The target is a zinc-ribbon domain-containing protein from a Candidatus Bathyarchaeota archaeon.

Target sequence: MSEKGSYISYQAIIGKQVVDMKGALIGEVGDLAFDFKKPEIILRVKTKTREEVEIPSSDVLSVEDLILLKKEVKLPRVEAEMAPPSTIQLRPPEARVPEPVPTIICPNCGARAPSRAKYCPKCGNKLK

Starting minibinder: SNPRREEEEKFFDKMLEIAMKMIQEYKKTSDKKRRKEIVERSLKAIEREYRDFVRRNGKSRKAERFFQRIRNFFMMLLEELEN

A model of the two together, with the target as the first chain:
Amino acid sequence: MSEKGSYISYQAIIGKQVVDMKGALIGEVGDLAFDFKKPEIILRVKTKTREEVEIPSSDVLSVEDLILLKKEVKLPRVEAEMAPPSTIQLRPPEARVPEPVPTIICPNCGARAPSRAKYCPKCGNKLK
Amino acid sequence: SNPRREEEEKFFDKMLEIAMKMIQEYKKTSDKKRRKEIVERSLKAIEREYRDFVRRNGKSRKAERFFQRIRNFFMMLLEELEN
Repeated sequence: MSEKGSYISYQAIIGKQVVDMKGALIGEVGDLAFDFKKPEIILRVKTKTREEVEIPSSDVLSVEDLILLKKEVKLPRVEAEMAPPSTIQLRPPEARVPEPVPTIICPNCGARAPSRAKYCPKCGNKLK
Repeated sequence: SNPRREEEEKFFDKMLEIAMKMIQEYKKTSDKKRRKEIVERSLKAIEREYRDFVRRNGKSRKAERFFQRIRNFFMMLLEELEN
């Protein structure tokens, strides 16, 4: 009998700090994304080093003043403070060929979207 | 607090509630026909909620973008189910 108690609330989520099960501060939720293959809602969390970590909504234990996760999150090593644009995500369609459905790559965030979509399902950028 | 922003945030909450409920039902079955029905019903629900929002509050760029993001998410699920 699951009701609204475990639902993600936009008002309760955006801007909140995220802490993993060990108490480590991960970062702040800046946006949400939608994974259509699992499917599930994803938290896009900005770390203090300006990296972005995607955390599945299923990993959220509770939302109060902070978002507490059920798991430990290992932050990736800081690679380099490359160019601030996330256009690096646009790099390789060559790595993904097994898509039978015609898709386009969002120029803003690099997510795949249906070729007929007017808006990117990940960032909301207008595609047409 | 800005009443327009509060209405937009309430709308976002409703959109997410519908999406979460849809995902829960979707994951409870592996039958493609049942999954398609779940997504289609949820599409009608978010379209109704968006129509109601616009009727009450007028057009909002943020609300439209958020609605379209969730709508496109549902459309991609339907596309996956047809292949």

Nothing here was measured; every structure and outcome is a computed prediction.

The first design swaps the binder's lysine 44 to arginine and arginine 69 to lysine. Predicted affinity increases, making this the current lead. Position 44, on helix 2, has no stable contact with the target either way. On helix 3, Lys69 keeps the arginine's salt bridge to target Asp31 and its hydrogen bond to the Leu32 backbone, and adds packing against the target's Phe34, Pro121 and Cys123. The slimmer side chain may fit more snugly while supplying the same charge, though neither swap is tested alone.

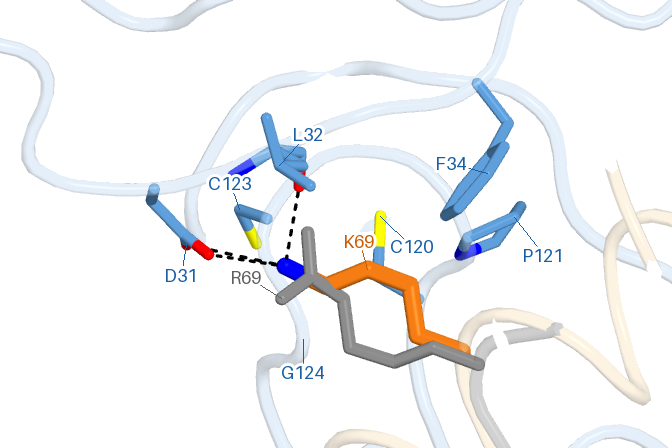
Binder arginine 69 (gray) to lysine (orange), with target residues including Asp31, Leu32 and Phe34 in blue. The close-ups each come from a single predicted structure, whose polar contacts are dashed; the text goes by what most predictions agree on, which may be fewer bonds.

Swapping glutamate 9 to methionine on the binder's helix 1 increases predicted affinity, and the change is carried forward. Both side chains rest against target Tyr10 and Gln11, so the partners stay the same. A flexible, nonpolar methionine probably suits the tyrosine ring better than a carboxylate, which is costly to shield from water.

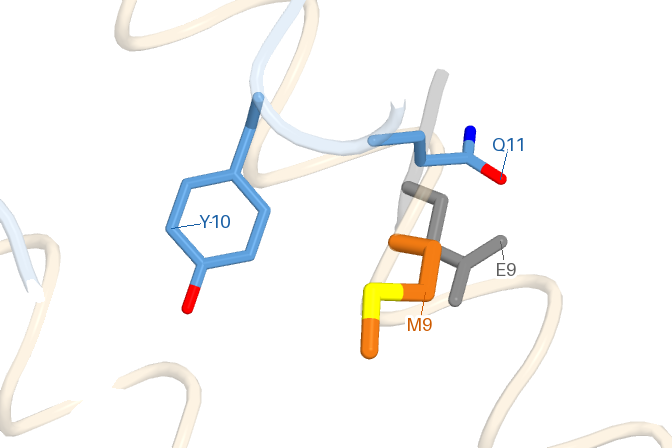
Glutamate 9 to methionine, beside target Tyr10 and Gln11.

The next design combines isoleucine 23 to glutamate, asparagine 72 to lysine and glutamate 82 to arginine. Predicted affinity decreases sharply, and the current lead stays. Binder Ile23 on helix 1 lies against target Pro39, Glu40 and Ile41, whereas glutamate reaches only Glu40. On helix 3, position 72 trades glancing contact around target Tyr119 for packing against Ile88, and position 82 remains out of contact. The binder shifts, breaking Lys69's salt bridge and hydrogen bond along with Gln24's hydrogen bond to target Tyr7. Putting an acid into a mostly nonpolar site beside another acid is a plausible cause, but the swaps are not separated.

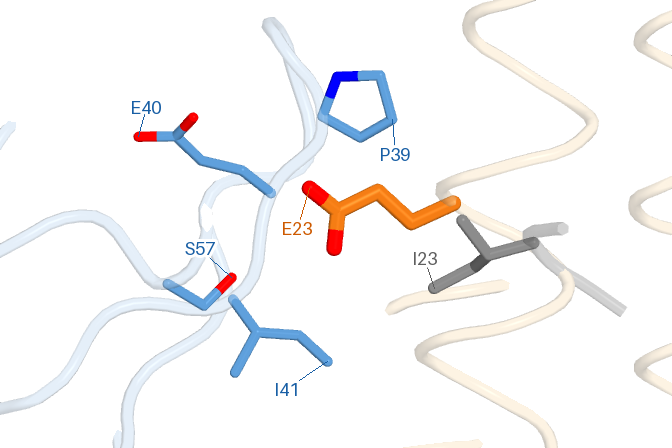
Isoleucine 23 to glutamate, with target Pro39, Glu40 and Ile41.

With leucine 78 to isoleucine, predicted affinity is essentially unchanged, so the leucine stays. This helix 3 position makes no lasting contact with the target in either form. Binder Gln24 loses its hydrogen bond to target Tyr7 here too, which suggests that bond is worth little by itself.

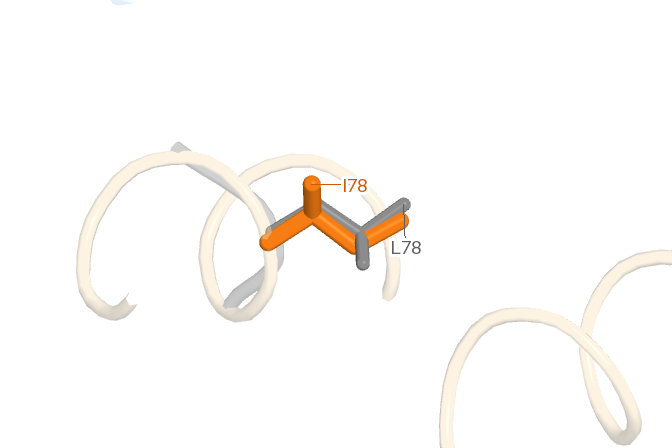
Leucine 78 to isoleucine, with the old binder overlaid on the new pose.

Pairing isoleucine 70 to valine with leucine 78 to isoleucine also leaves predicted affinity about level, and neither is kept. On helix 3, valine still reaches target Phe34 despite being a carbon smaller, while position 78 remains off the interface. The pose moves and binder Lys21 and Gln24 let go of target Tyr7, at no evident cost.

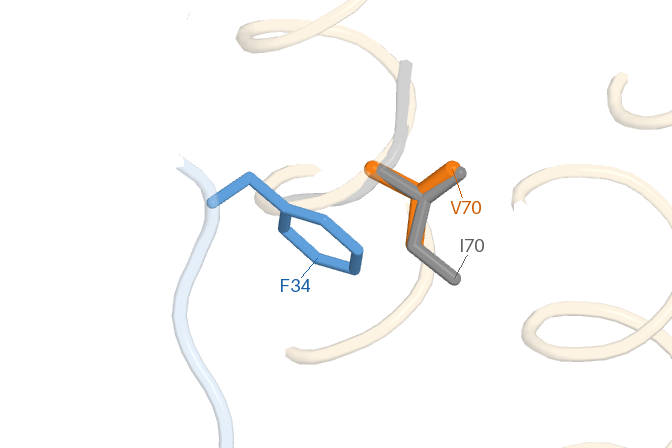
Isoleucine 70 to valine, next to target Phe34.

Leucine 16 to phenylalanine together with phenylalanine 73 to isoleucine brings a large decrease in predicted affinity, and both are dropped. In the current lead, Leu16 on helix 1 sits against target Tyr10, Leu32 and Phe34, while Phe73 on helix 3 covers target Phe34, Asp35, Phe36 and Pro39. The new design cannot be placed reliably on the target, so its contacts are unknown. A ring might crowd position 16, isoleucine might leave a gap at 73, or both.

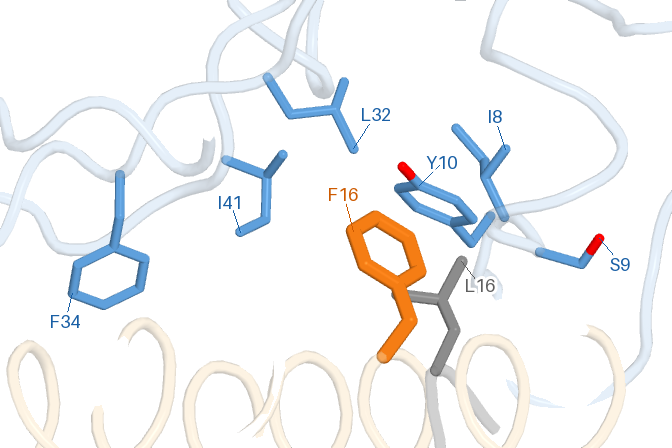
Leucine 16 to phenylalanine, among target residues including Tyr10, Leu32 and Phe34.

On the binder's helix 2, glutamate 40 to arginine and aspartate 52 to arginine make no appreciable difference to predicted affinity, and the current lead stands. Neither position engages the target before or after. Turning two acids into bases changes the net charge considerably, but that seems to matter little at these sites.

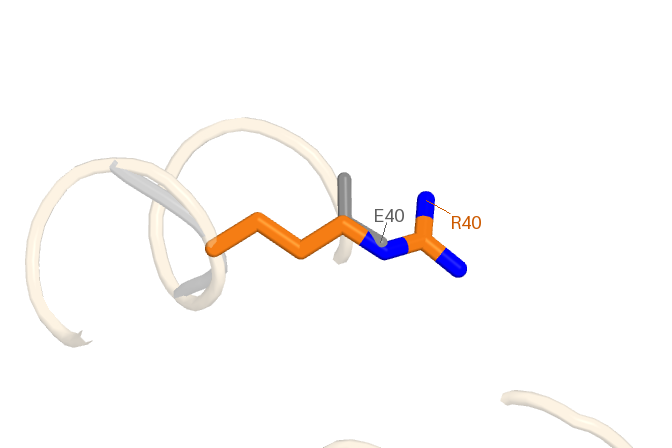
Binder glutamate 40 to arginine, with the old binder superimposed on the new pose.

Another design makes three swaps: phenylalanine 12 to tyrosine, aspartate 13 to glutamate and glutamate 80 to methionine. Predicted affinity decreases steeply, so none is kept. Binder Asp13 on helix 1 hydrogen bonds to the backbone of target Tyr10 and Gln11 and to the Gln11 side chain. Glutamate touches both residues but forms none of those bonds. Next door, Tyr12 only grazes target Tyr10, where phenylalanine was well seated. On helix 3, Met80 gives up the salt bridge to target Lys37 and most of the contact with Phe36, and the pose shifts. Hydrogen bonds demand precise geometry, so glutamate's extra length is a reasonable suspect, although any of the three could contribute.

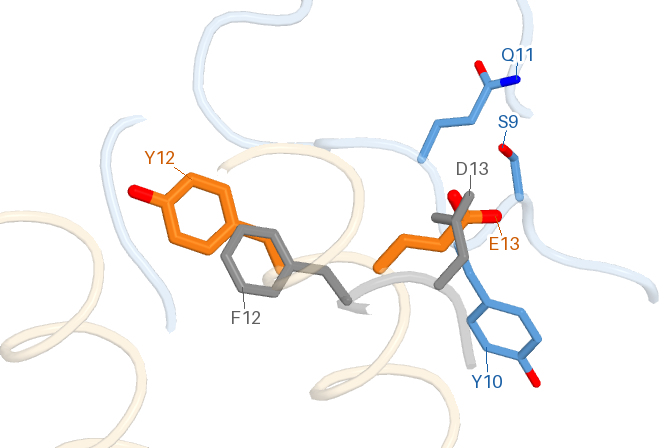
Aspartate 13 to glutamate and phenylalanine 12 to tyrosine, with target Ser9, Tyr10 and Gln11.

When leucine 16 to glutamine is combined with glutamine 24 to isoleucine, both on helix 1, predicted affinity decreases greatly and the design is set aside. Binder Gln16 still touches target Tyr10 and finds a hydrogen bond to the Ile8 backbone, but loses leucine's packing against Leu32 and Phe34. Binder Ile24 loses the glutamine's hold on target Tyr7. Since the Tyr7 hydrogen bond has disappeared harmlessly before, the likelier problem is a polar amide in the hydrophobic site around position 16.

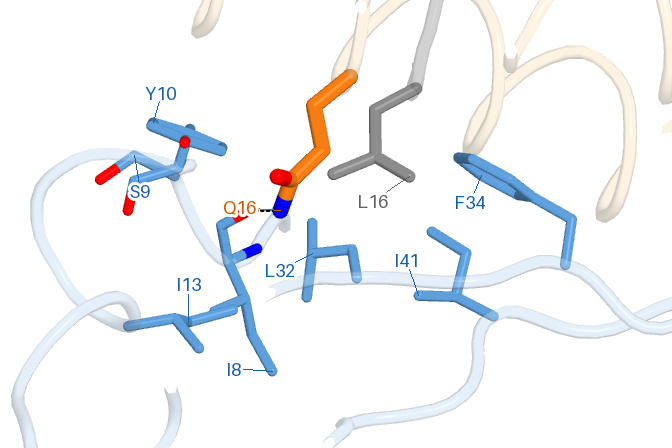
Leucine 16 to glutamine, with target residues including Ile8, Tyr10, Leu32 and Phe34.

Lysine 36 to methionine leaves predicted affinity about where it was and is not adopted. Neither side chain at this binder helix 2 position holds on to the target, so the added hydrophobicity presumably has nothing to work with.

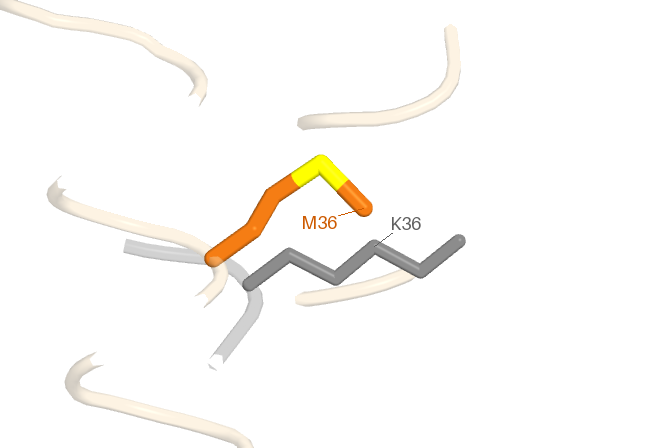
Binder lysine 36 to methionine, with no target residue near enough to show.

Next come phenylalanine 12 to leucine, glutamate 40 to arginine and glutamate 47 to leucine. Predicted affinity increases, and all three pass into the current lead. Binder Leu12 lies against target Tyr10 as phenylalanine did, and the two helix 2 positions stay out of contact. Elsewhere, binder Phe66 gains packing against target Leu32 and Phe34. A smaller residue at 12 may let that ring settle in, but indirect effects from helix 2 cannot be excluded.

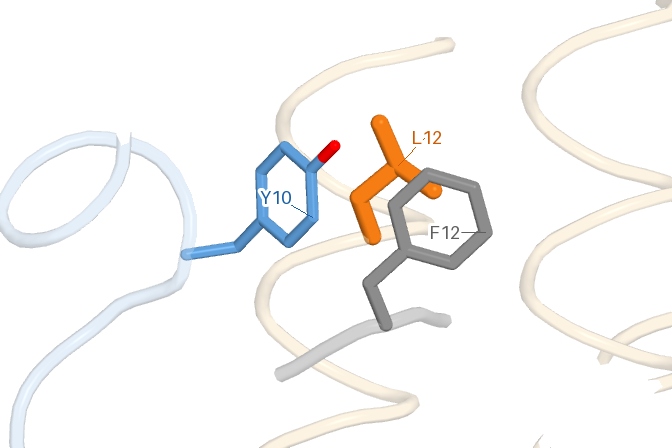
Phenylalanine 12 to leucine, beside target Tyr10.

A design with lysine 32 to arginine, lysine 36 to methionine and methionine 75 to arginine shows no real change in predicted affinity and is not kept. These binder positions, the first two on helix 2 and the third on helix 3, lack persistent target contacts in either version. Binder Ile23 slips off target Pro39 without an apparent penalty.

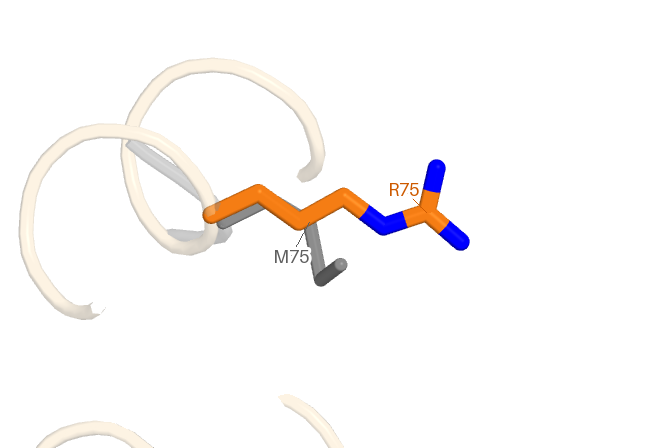
Binder methionine 75 to arginine, with no target residue within drawing range.

Combining isoleucine 70 to valine with methionine 75 to arginine holds predicted affinity roughly steady, so the current lead remains. Binder Val70 again preserves the contact with target Phe34, and Arg75 finds no regular partner. Position 70 appears to accept either branched hydrophobic residue.

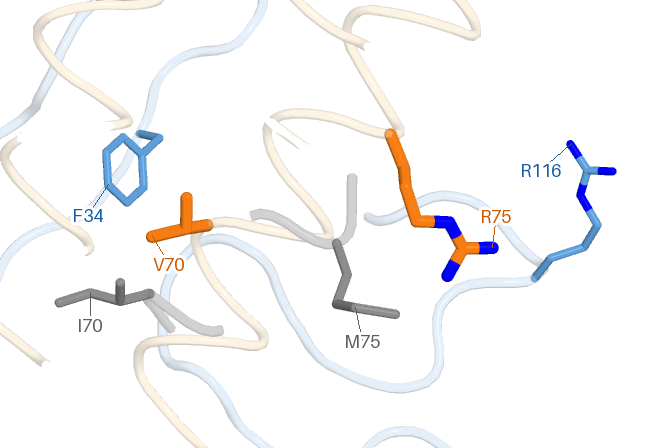
Isoleucine 70 to valine and methionine 75 to arginine, with target Phe34 and Arg116.

With tyrosine 26 to valine, arginine 71 to threonine and phenylalanine 73 to isoleucine, predicted affinity decreases sharply, and the swaps are discarded. In the current lead, Tyr26 on helix 1 and Phe73 on helix 3 both press on target Pro39, with Phe73 also spanning target Phe34 to Phe36. Binder Arg71 merely brushes target Cys123 and Gly124. No trustworthy pose emerges for the variant. Both designs containing Ile73 fare badly, which hints that the aromatic ring matters, but each also alters another interface residue.

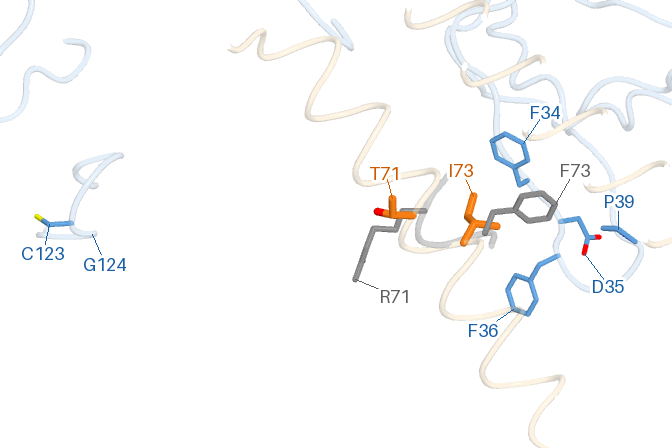
Phenylalanine 73 to isoleucine and arginine 71 to threonine, with target residues including Phe34, Phe36, Pro39 and Cys123.

Swapping leucine 12 to alanine and lysine 27 to tyrosine on helix 1 decreases predicted affinity, so neither is retained. The local contacts do little to explain it: Ala12 still touches target Tyr10, and Tyr27 keeps lysine's packing and backbone hydrogen bond with target Pro39. The binder does shift, however. Its Asp13, Ile23 and Phe66 lose packing against target Ser9, Ile41 and Leu32 respectively, while its Leu16 picks up target Ile41. Either change in bulk could be unsettling the helix's fit.

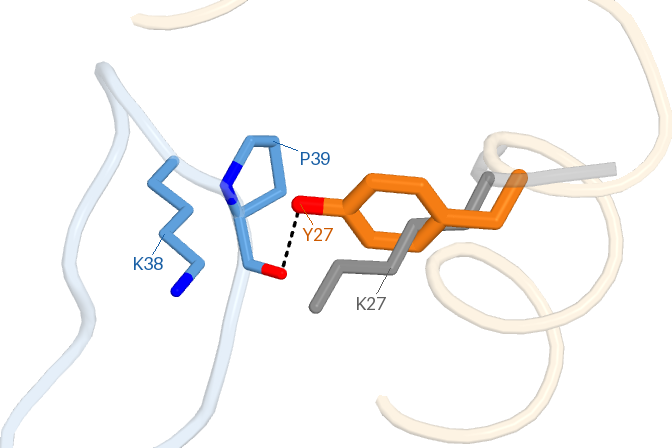
Lysine 27 to tyrosine near target Lys38 and Pro39, with the old binder overlaid on the new pose.

After glutamine 68 to arginine, predicted affinity is much the same, and the glutamine stays. Although it neighbors binder Lys69 on helix 3, position 68 forms no sustained target contact with either side chain. The contact between binder Ile23 and target Pro39 again drops out with little consequence.

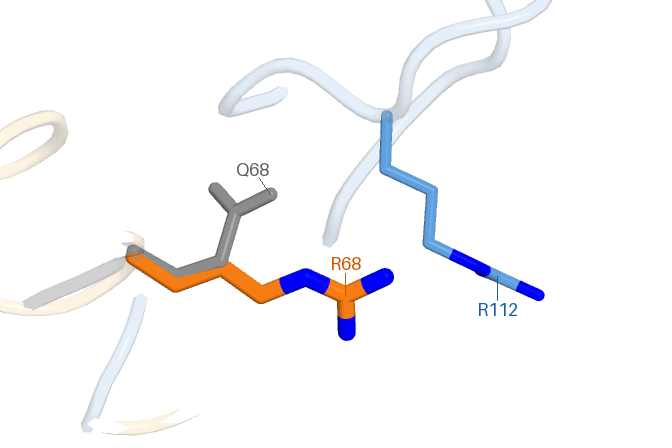
Glutamine 68 to arginine near target Arg112, with the old binder superimposed on the new pose.

Lysine 36 to methionine is tried alone again, now on the updated lead. Predicted affinity hardly moves, and the swap is left out. The pose shifts, but this helix 2 position still has no firm contact with the target.

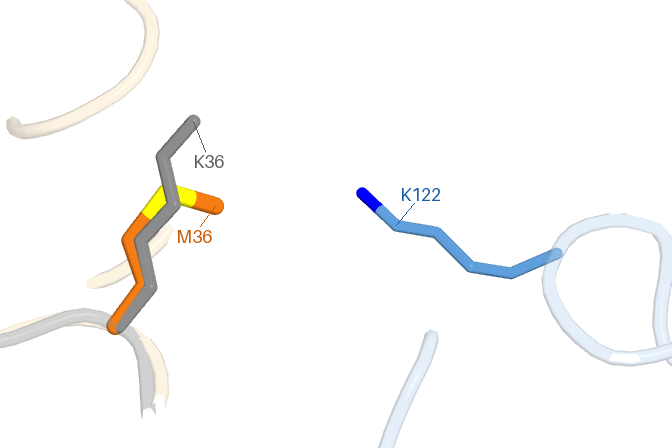
Lysine 36 to methionine near target Lys122, with the old binder laid over the new pose.

Lysine 69 to alanine plus arginine 71 to methionine, both on helix 3, produces a large decrease in predicted affinity, and the current lead is retained. Alanine loses the salt bridge to target Asp31, the hydrogen bond to the Leu32 backbone and the packing against Phe34, touching target Leu90 instead. Binder Met71 loses only the arginine's faint contacts. The pose shifts, and binder Phe66 comes away from target Leu32 and Phe34. Removing Lys69 looks like the main cause, though it is not tested alone.

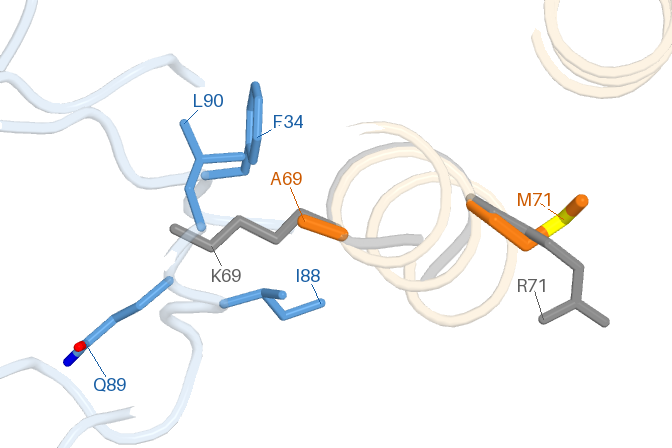
Lysine 69 to alanine and arginine 71 to methionine near target Phe34, Ile88, Gln89 and Leu90, with the old binder overlaid on the new pose.

The best design overall carries glutamate 9 to methionine, phenylalanine 12 to leucine, glutamate 40 to arginine, lysine 44 to arginine, glutamate 47 to leucine and arginine 69 to lysine. Its predicted affinity is far above the starting design's, and its interface is modelled with confidence.

Final sequence: SNPRREEEMKFLDKMLEIAMKMIQEYKKTSDKKRRKEIVRRSLRAILREYRDFVRRNGKSRKAERFFQKIRNFFMMLLEELEN

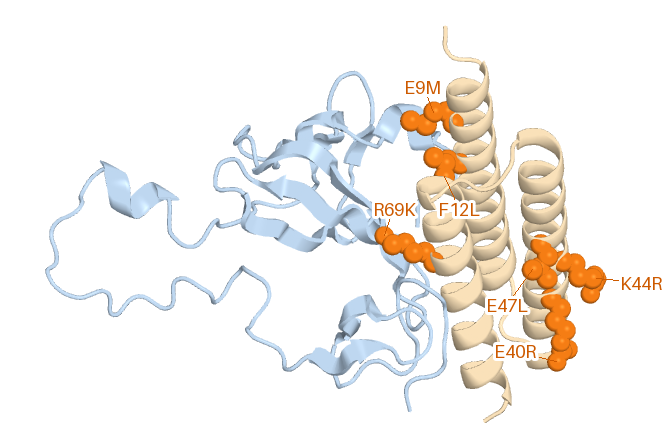
The final complex, with the target in pale blue, the binder in pale orange and side chains that differ from the start as orange spheres.

For this target, the predictions favor a hydrophobic face on binder helices 1 and 3 that covers the target's Tyr10, Leu32, Phe34, Phe36, Pro39 and Ile41. Beside target Tyr10, they prefer methionine to glutamate at binder position 9, the only gain traced to a single swap, and leucine at 12 belongs to the best combination. Further along the binder, they favor aliphatic residues at 16 and 23, aromatic rings at 26 and 73, and either isoleucine or valine at 70, with Phe66 seated against target Leu32 and Phe34. Most of these preferences are inferred from combined swaps.

Two polar anchors appear to position that face: a short acid at binder position 13 for the backbone of target Tyr10 and Gln11, and a basic residue at 69, lysine in the best design, for target Asp31 and the Leu32 backbone. The predictions disfavor designs that lengthen the first anchor or truncate the second, put polar side chains at 16 or 23, add bulk at 16 or remove the ring at 73. Swaps confined to helix 2 or other positions away from the interface leave predicted affinity about the same.